Interviewer: The target is an IPT/TIG domain-containing protein from Gloeobacter kilaueensis, and the sequence shown may be just one domain of it.
Target sequence: MTMAVTGVAAIITSGNAFAYSVTSCTPPPPEIPLNPGATITVAGSGLSQTAQVVFNAPFPVGGGLAPFQIVNDSKLIITVPQLSGGAYRIFLSNNKPFGQGYATAQCEGYYQVASPPPGP
The binder is a minibinder of 86 residues built from three helices.
Starting design: SSSSSSSWIEEAKEDLNFFAIIGKKAIEEEDEEDIKGILNELKSLLKELKKADGDNEKIKKKLIKAYKKLKNKLEKALKKIKKKKQ

The predicted pose of the binder on its target:
């Protein structure tokens, strides 16, 4: 019941049940925080449909959108965005309307992102 | 005994932030269909939040307030986008 409370998990419909998923993210969460600009390679299915990648931490911490490059339907490359230092879960979602095959997937674990240096 | 309660609180906080992020993107892109979909999810999550009983009433009230604030922001944005198309 617990995962059914999250809005991102509760909306997935079965129109394309195995079409949007993540099987692995490389590297897995490292012990050393990642700098903005580092890359994470995502393996999965249906990834050509990806509309956003979100580095997410529970309210009130925040997060943000990450740049990504779709390599093909099974491979996608995420660029770590400039965020407040902290731990983030990485969510991906497709471009389908909510209730019509909208789906999310995630990298396993929490990724530590390094604080940006003080700006100019 | 309270781990199930802690789990829904963290999930609700995570969902709130996720929808705030994708909601901001949908507003910037003026994507009416995406805004409507996010609003429908927020309404559903608010309904579930209001049903949540337990020892965490203070946090529950804070979360409901934050969800309503996001919902109102998206509703205002949708009205503005519809007006722009007139």
């Amino acid at each position: 019941m617990t995962m059914a409370v999250t809005g991102v998990a509760a909306i997935i419909t079965s129109g394309n049940a195995f079409a949007y998923s993540v099987t692995s993210c490389t590297p897995p969460p490292p012990e050393i925080p990642l700098n903005p600009g580092a890359t994470i390679t995502v393996a999965g299915s249906g990834l050509s449909q990806t509309a956003q990648v979100v580095f997410n931490a529970p309210f009130p911490v925040g997060g943000g959108l990450a740049p990504f490059q779709i390599v093909n339907d099974s491979k996608l490359i995420i660029t770590v965005p400039q965020l407040s230092g902290g731990a983030y879960r990485i969510f991906l979602s497709n471009n389908k309307p909510f209730g019509q095959g909208y789906a999310t997937a995630q990298c396993e674990g929490y990724y530590q992102v390094a604080s940006p240096p003080p700006g100019p | 005994s309270s781990s199930s309660s802690s789990s829904w609180i963290e999930e609700a906080k995570e969902d709130l932030n996720f929808f705030a992020i994708i909601g901001k993107k949908a507003i910037e892109e003026e994507d009416e269909e995406d805004i409507k979909g996010i609003l429908n999810e927020l309404k559903s999550l608010l309904k579930e939040l209001k049903k949540a009983d337990g020892d965490n009433e203070k946090i529950k009230k804070k979360l409901i307030k934050a969800y309503k604030k996001l919902k109102n922001k998206l509703e205002k944005a949708l009205k503005k986008i519809k007006k722009k198309k007139q």
What kind of protein is the target, and what does its site look like?

Designer: IPT/TIG domains have an immunoglobulin-like fold, a sandwich of β-strands joined by loops. The site combines strand residues such as the target's V54, N56, R89 and F91 with loops that include G7, V8, the stretch from A57 to L65, and F98. It is largely greasy, with some polar groups and a positive charge at R89. No laboratory binding result informs anything said here: the structures and the outcomes are all computed.

Interviewer: How does the starting binder sit on it?

Designer: Mostly through helix 1. In the model, the binder's F18 packs against V8, V54 and F91, I21 sits over V54 and the glycines G63 and G64, and E14 forms a salt bridge with R89. Helix 2 adds I38 and E41 against F98.

Interviewer: The first trial is L70E, in helix 3. Is this swap an upgrade?

Designer: No, a predicted downgrade, so the starting design stays the best design so far. Neither L70 nor E70 has a steady target contact, and N17 even gains packing on the target's A57 and P58. The interface doesn't explain the loss. One possibility is that a charge replaces a greasy side chain the binder needs for its own packing.

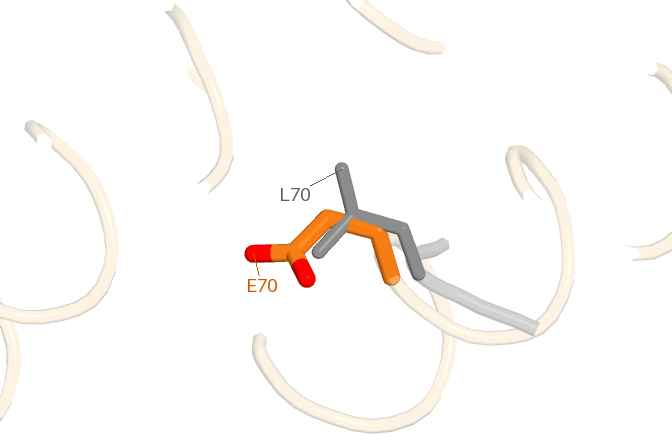
Close-up of L70E, with the old side chain in gray and the new one in orange; no target residue is near enough to be drawn. Here and below, any dashes link polar atoms that lie close in one sampled model; the text counts only contacts that most of the models share.

Interviewer: The next trial pairs S7H with I21H, both in helix 1. Would the binder bind better or worse after these swaps?

Designer: Worse, apparently, going by the prediction, and neither is kept. Position 7 has no steady target contact before or after. I21 packs on the target's V54, G63, G64 and L65, while H21 keeps only V54 and G63. Nearby, E14 loses its packing on R89, N17 loses G62 and F19 loses F98. Histidine is more polar than isoleucine, which probably suits this greasy spot less well, though the swaps aren't tested separately.

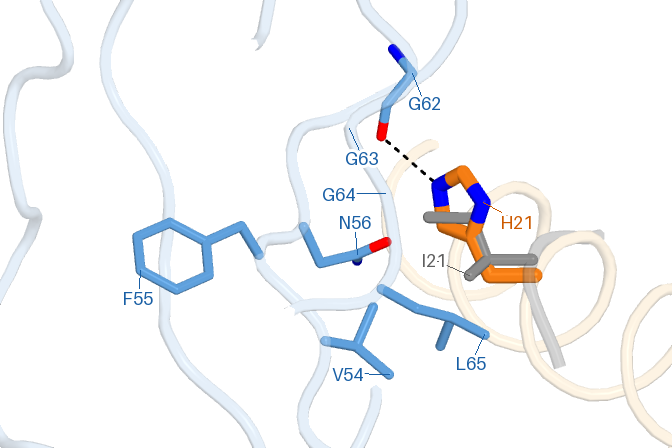
Close-up of I21H, with the target's V54, G63, G64 and L65 among the residues drawn.

Interviewer: Now E14M and N17E together, both in helix 1. Judge the variant: does binding to the target drop?

Designer: No, it climbs in the prediction, and both swaps are carried forward. E14 has a salt bridge with R89 and packs on R89 and F91. M14 gives up the salt bridge but packs on N56, A57, P58, R89, F91 and Y110, while the binder's backbone there keeps its hydrogen bond to N56. At 17, the side chain's hydrogen bond to the backbone of A57 goes, but packing on F59 and G62 stays. D34 also gains a hydrogen bond to Y102. Methionine's greasy side chain plausibly suits that patch better than a charge, but the trial can't divide the credit between the swaps.

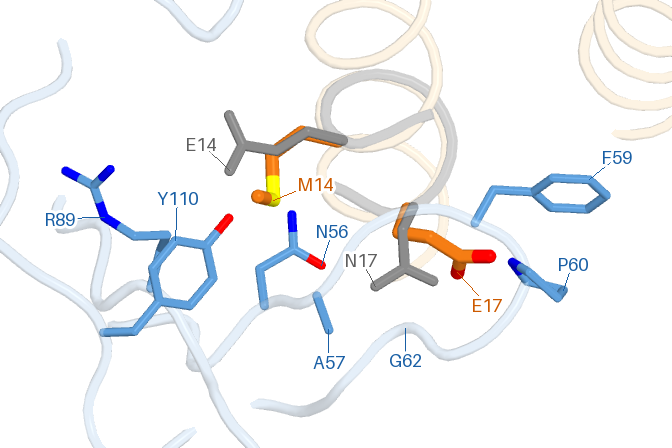
Close-up of E14M and N17E, with the target's N56, A57, F59, G62, R89 and Y110 among the residues drawn.

Interviewer: The next trial has E17R in helix 1 and D34V in helix 2. Should this pair be avoided?

Designer: Yes, predicted binding drops, and by a large margin, so M14, E17 and D34 stay. R17 still packs on F59 and G62 and adds N56. V34, however, loses D34's hydrogen bonds to the target's Y102 and only just reaches F98. The binder also shifts in the model, and K13 loses its backbone pairing with F59. Valine's side chain can't hydrogen-bond, which may be part of the problem, but the swaps' effects can't be separated.

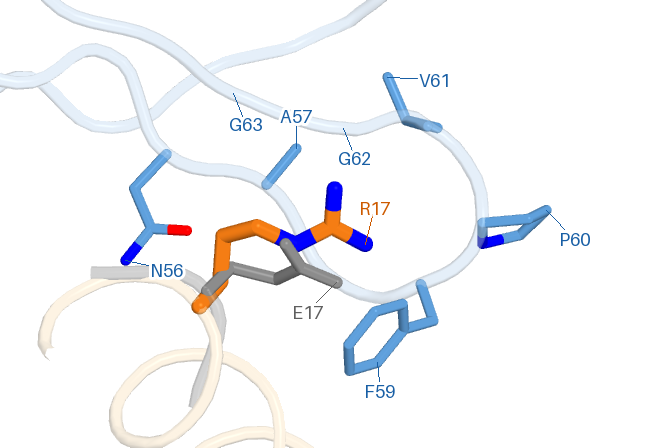
Close-up of E17R, with the target's N56, A57, F59 and G62 among the residues drawn.

Interviewer: Staying in helix 2, the trial is I38L with E41R. Should the pair go into the affinity-maturation round?

Designer: No; it seems to undermine binding badly, as far as the model can tell, and the best design so far is unchanged. Before the swaps, I38 packs on Y102, and E41 sits loosely near G7, Q100, G101 and Y102. Afterward the modelling can't place the binder with confidence, so there are no new contacts to compare. E41R reverses a charge while I38L is a mild change, but the trial doesn't show which one matters.

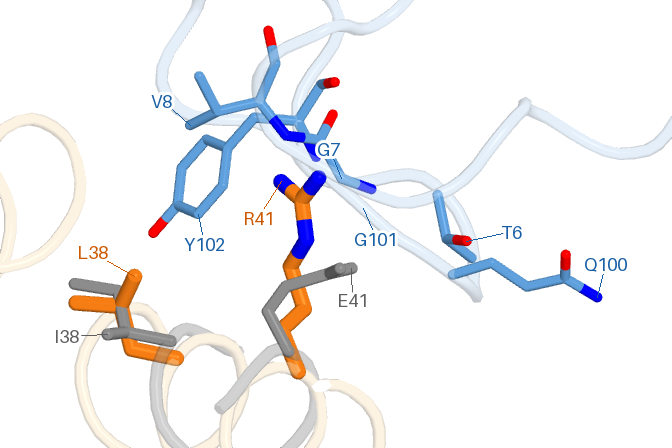
Close-up of I38L and E41R laid onto the earlier design's pose, with the target's G7, Q100, G101 and Y102 among the residues drawn.

Interviewer: Next is F18Y, alone, in the middle of helix 1. Would the variant hurt the binder's grip on the target?

Designer: No, it would improve it, according to the prediction, and Y18 joins the best design so far. F18 packs on V54 and F91. Y18 keeps both, adds V8, and makes hydrogen bonds to S93 and Y102. There is a trade elsewhere: D34 loses its hydrogen bond to Y102, and I38 moves from Y102 to F98, where F19 and E41 now pack too. The likely reason for the gain is that tyrosine keeps the aromatic ring and adds a hydroxyl for the polar groups nearby.

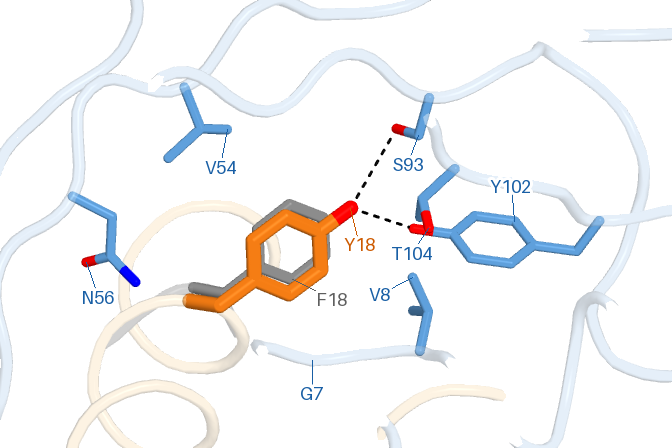
Close-up of F18Y, with the target's V8, V54, S93 and Y102 among the residues drawn.

Interviewer: The next trial is D34E, in helix 2. Is that an upgrade?

Designer: No, more of a sidegrade in the prediction, so D34 stays. In the current design D34 only grazes the target's F98, and E34 does much the same while coming near Q52. The charge is unchanged and the contact is slight either way, which probably explains the small effect.

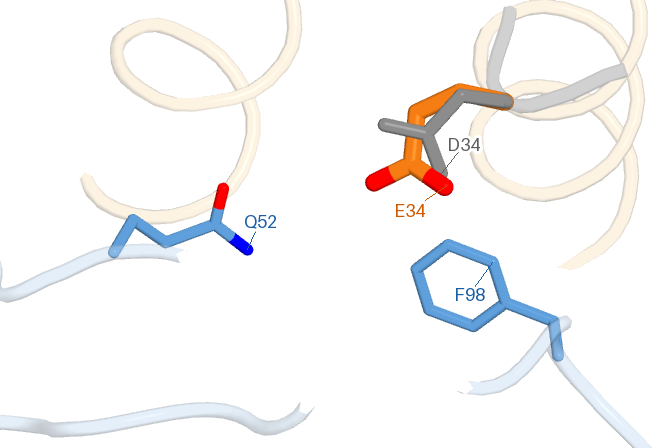
Close-up of D34E, with the target's Q52 and F98 drawn.

Interviewer: Then E17Y with Y18W, neighbors in helix 1. Would the binder bind better or worse after this pair?

Designer: Far worse, in the prediction, and E17 and Y18 remain. E17 packs on F59 and G62, and Y18 has its packing and its hydrogen bonds to S93 and Y102. With both replaced, the model no longer settles on a trustworthy position for the binder. Tryptophan is aromatic but bulkier than tyrosine and lacks its hydroxyl, which may count against it. The trial can't say how much of the damage comes from Y17.

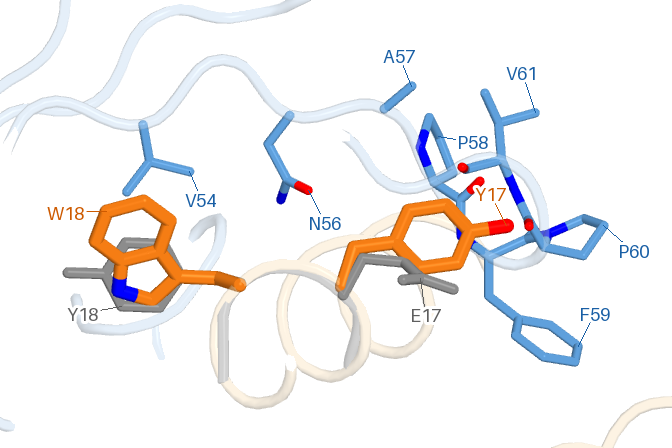
Close-up of E17Y and Y18W laid onto the earlier design's pose, with the target's V54, N56, A57 and F59 among the residues drawn.

Interviewer: A12F and F19Y come next, again in helix 1. Judge the variant: does binding to the target drop?

Designer: No, it holds steady in the prediction, and neither swap is carried forward. A12 has no steady target contact, while F12 packs on M3 and V5. F19 and Y19 both pack on F98. Position 19 seems to accept either aromatic ring. The added packing from F12 brings no visible benefit, and the contacts don't say why.

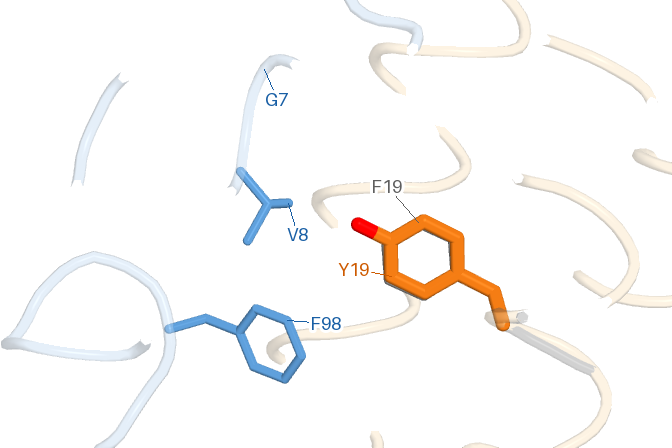
Close-up of F19Y, with the target's G7, V8 and F98 drawn.

Interviewer: Back to position 17 with E17H, on its own. Should it be avoided?

Designer: Yes, binding drops in the prediction, so E17 stays. H17 makes a hydrogen bond to the backbone of A57 and packs on P58, but it gives up E17's packing on F59 and G62. Around it, K13 loses its backbone pairing with F59, and L16 and K62 no longer pack on that residue. The looser hold on the large aromatic F59 probably outweighs the new hydrogen bond.

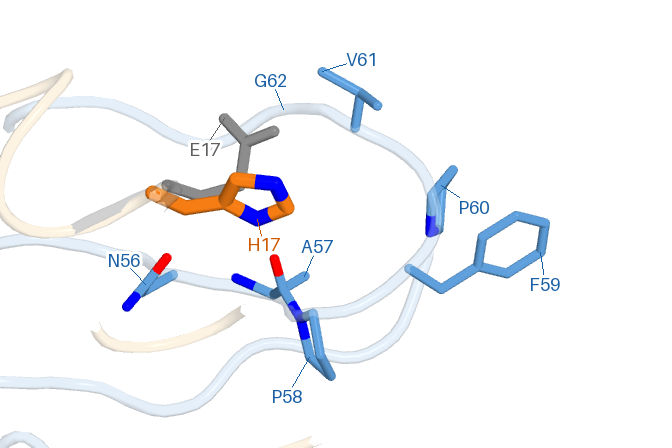
Close-up of E17H, with the target's A57, P58, F59 and G62 among the residues drawn.

Interviewer: M14V is next. Should it go into the affinity-maturation round?

Designer: Optional; binding seems unaffected in the prediction, and M14 is kept. V14 still packs on P58, R89 and F91 but loses N56, A57 and Y110. The backbone hydrogen bond to N56 remains. Meanwhile E11 gains a salt bridge with R89, and D15 a hydrogen bond to the backbone of V8. Those gains may offset the shorter side chain's smaller reach, and both residues are greasy.

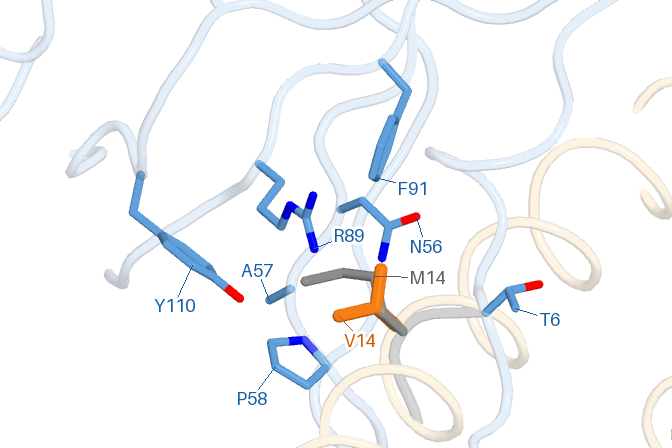
Close-up of M14V, with the target's N56, A57, P58, R89, F91 and Y110 among the residues drawn.

Interviewer: And L16I, in the same helix. Would the variant hurt the binder's grip on the target?

Designer: No, binding should hold steady, by the prediction, and L16 stays. Both residues pack on F59, although K62 in helix 3 loses its own packing there. Leucine and isoleucine are equally greasy and close in size, which likely explains the match.

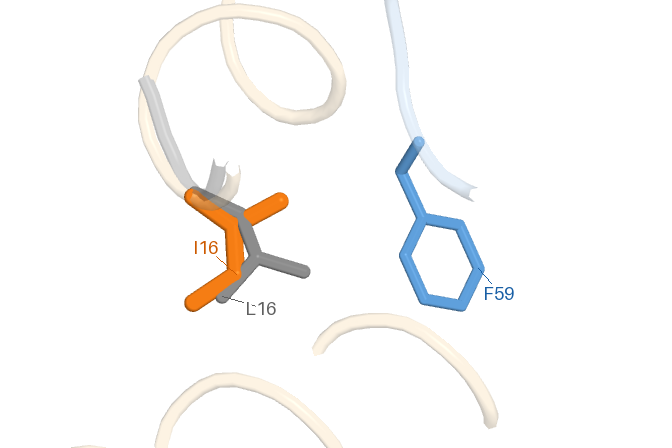
Close-up of L16I, with the target's F59 drawn.

Interviewer: Next, Y18T in helix 1 with G37V in helix 2. Is the pair an upgrade?

Designer: No, a downgrade, and a large one in the prediction, so Y18 and G37 stay. Y18 packs on V8, V54 and F91 and hydrogen-bonds to S93 and Y102, while G37 only brushes F98. For the variant, the model gives no dependable placement. Threonine keeps a hydroxyl but has no ring to fill the greasy pocket, a plausible cause, though G37V could contribute.

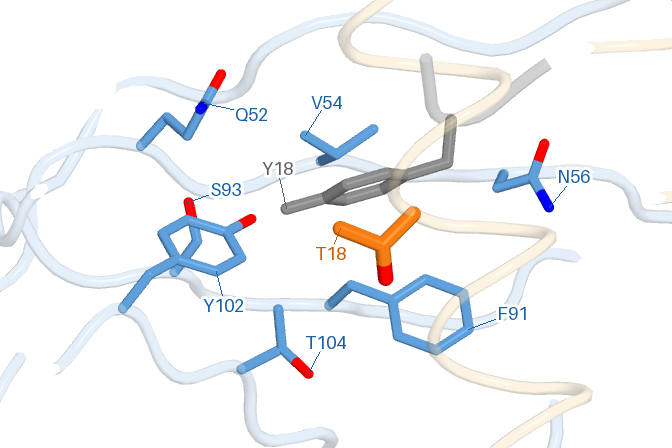
Close-up of Y18T, with the target's V54, F91, S93 and Y102 among the residues drawn.

Interviewer: Position 37 returns as G37Y, alongside D15Q in helix 1. Would the binder bind better or worse after these swaps?

Designer: Much worse, the prediction says, and both originals remain. D15 lies loosely against M3, A4, V5 and G7, and G37 is only near F98. Again the variant's position can't be modelled reliably. Such light contacts don't explain so large a loss. D15Q removes a charge and G37Y adds a bulky ring, and either could matter.

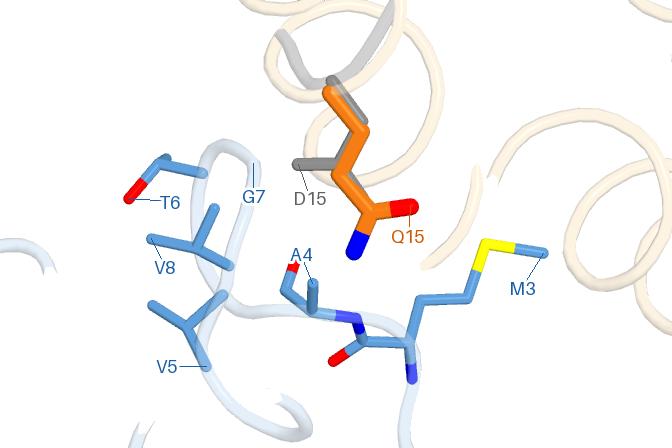
Close-up of D15Q laid onto the earlier design's pose, with the target's M3, A4, V5 and G7 among the residues drawn.

Interviewer: E48Q, in helix 2, is the next trial. Judge the variant: does binding to the target drop?

Designer: No, it holds steady in the prediction, and E48 is kept. E48 comes close only to M1, and Q48 lies loosely near A4, V5 and T6 instead. Losing the charge seems to matter little where contact is this light.

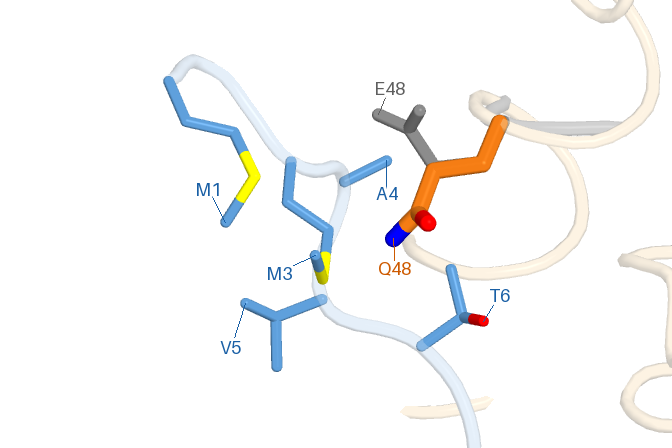
Close-up of E48Q, with the target's M1, A4, V5 and T6 among the residues drawn.

Interviewer: Now E11L, near the start of helix 1. Should it be avoided?

Designer: Yes, predicted binding drops sharply, and E11 stays. E11 only skims M3, and L11 has no steady target contact at all. Yet the whole binder shifts in the model, and K62 and A66 in helix 3 lose their packing on F59. The local contacts don't account for a change that big; swapping a charge for a greasy side chain may favor a different placement.

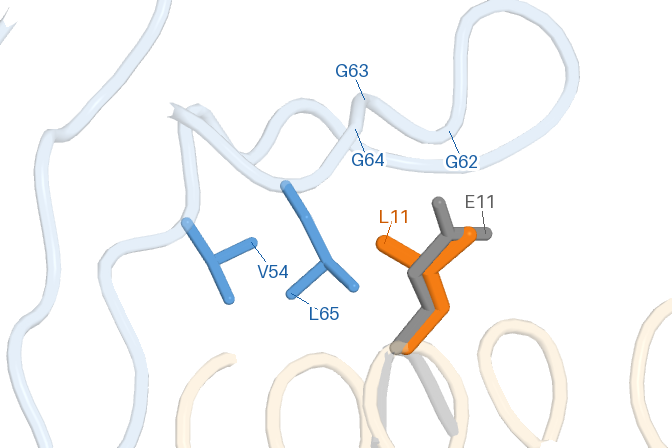
Close-up of E11L with the old binder laid onto the new pose, and the target's V54, G62, G63, G64 and L65 drawn.

Interviewer: Then E17N with L49A, the second in helix 2. Should the pair go into the affinity-maturation round?

Designer: No; it seems to undermine binding in the prediction, so E17 and L49 stay. N17 keeps the packing on F59 and G62 and adds hydrogen bonds to the backbone of A57 and P58. Position 49 has no steady target contact either way. The contacts at the interface don't explain the loss. L49A trims a greasy side chain, which might weaken the binder's own packing, but that is a guess.

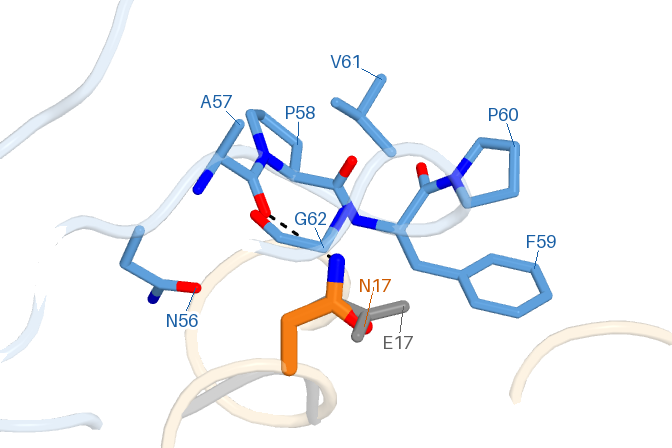
Close-up of E17N, with the target's A57, P58, F59 and G62 among the residues drawn.

Interviewer: Y18K and F19R, side by side in helix 1. Would the variant hurt the binder's grip on the target?

Designer: Yes, it would weaken binding greatly, according to the prediction, and the best design so far is unchanged. Y18 has its packing and hydrogen bonds, and F19 packs on F98. With both rings gone, no reliable pose emerges. Putting positive charges in place of aromatic rings on a greasy surface is the likely trouble, though the trial can't rank the two.

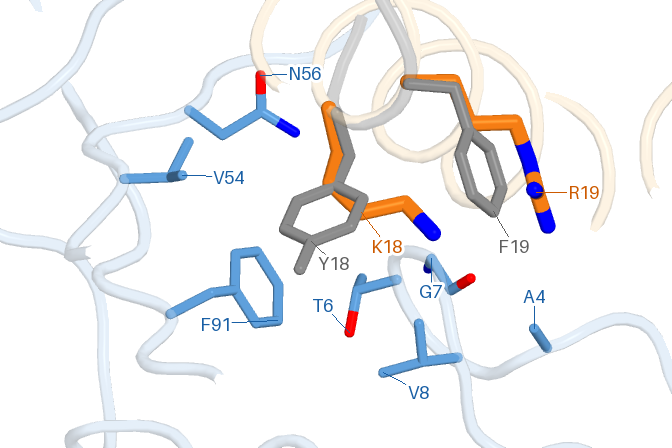
Close-up of Y18K and F19R laid onto the earlier design's pose, with the target's G7, V8, V54 and F91 among the residues drawn.

Interviewer: So which design comes out on top?

Designer: The one carrying E14M, N17E and F18Y, predicted to bind far better than the starting design.
Final design: SSSSSSSWIEEAKMDLEYFAIIGKKAIEEEDEEDIKGILNELKSLLKELKKADGDNEKIKKKLIKAYKKLKNKLEKALKKIKKKKQ

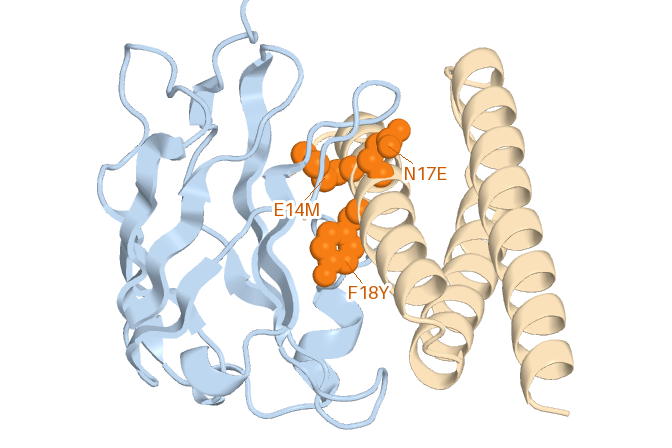
The whole final complex, with the target in pale blue, the binder in pale orange, and the side chains that differ from the start as orange spheres.

Interviewer: What does this target want from a binder?

Designer: The predictions favor a helix 1 that is greasy and aromatic at its center. Position 18 carries much of the interface and wants tyrosine: the ring packs on V8, V54 and F91, and the hydrogen bonds reach S93 and Y102. F18Y is tested alone, so that lesson is the firmest. Tryptophan, threonine and lysine there all come with large predicted losses, but always beside another swap.

Position 14 suits a greasy side chain, methionine or valine, over N56, P58, R89 and F91. Position 16 takes leucine or isoleucine against F59, and position 19 takes phenylalanine or tyrosine against F98. Isoleucine at 21 looks worth keeping by V54 and the glycines, since histidine there goes with a loss.

At 17, glutamate is the best choice seen. Histidine alone is worse, and the asparagine, arginine and tyrosine variants also fall, though each has a partner swap. An extra hydrogen bond to the A57 backbone doesn't rescue that position.

Interviewer: And what should a designer avoid?

Designer: The predictions go against positive charges in the aromatic center, and against replacing E11 with leucine, even though E11 barely meets the target. In helix 2, I38 and E41 pack on F98 and are best left alone, since changing them together costs a lot. D34 tolerates glutamate, while valine there appears only in a poor pair. Changes away from the interface need care too: L70E is predicted to hurt without touching the target.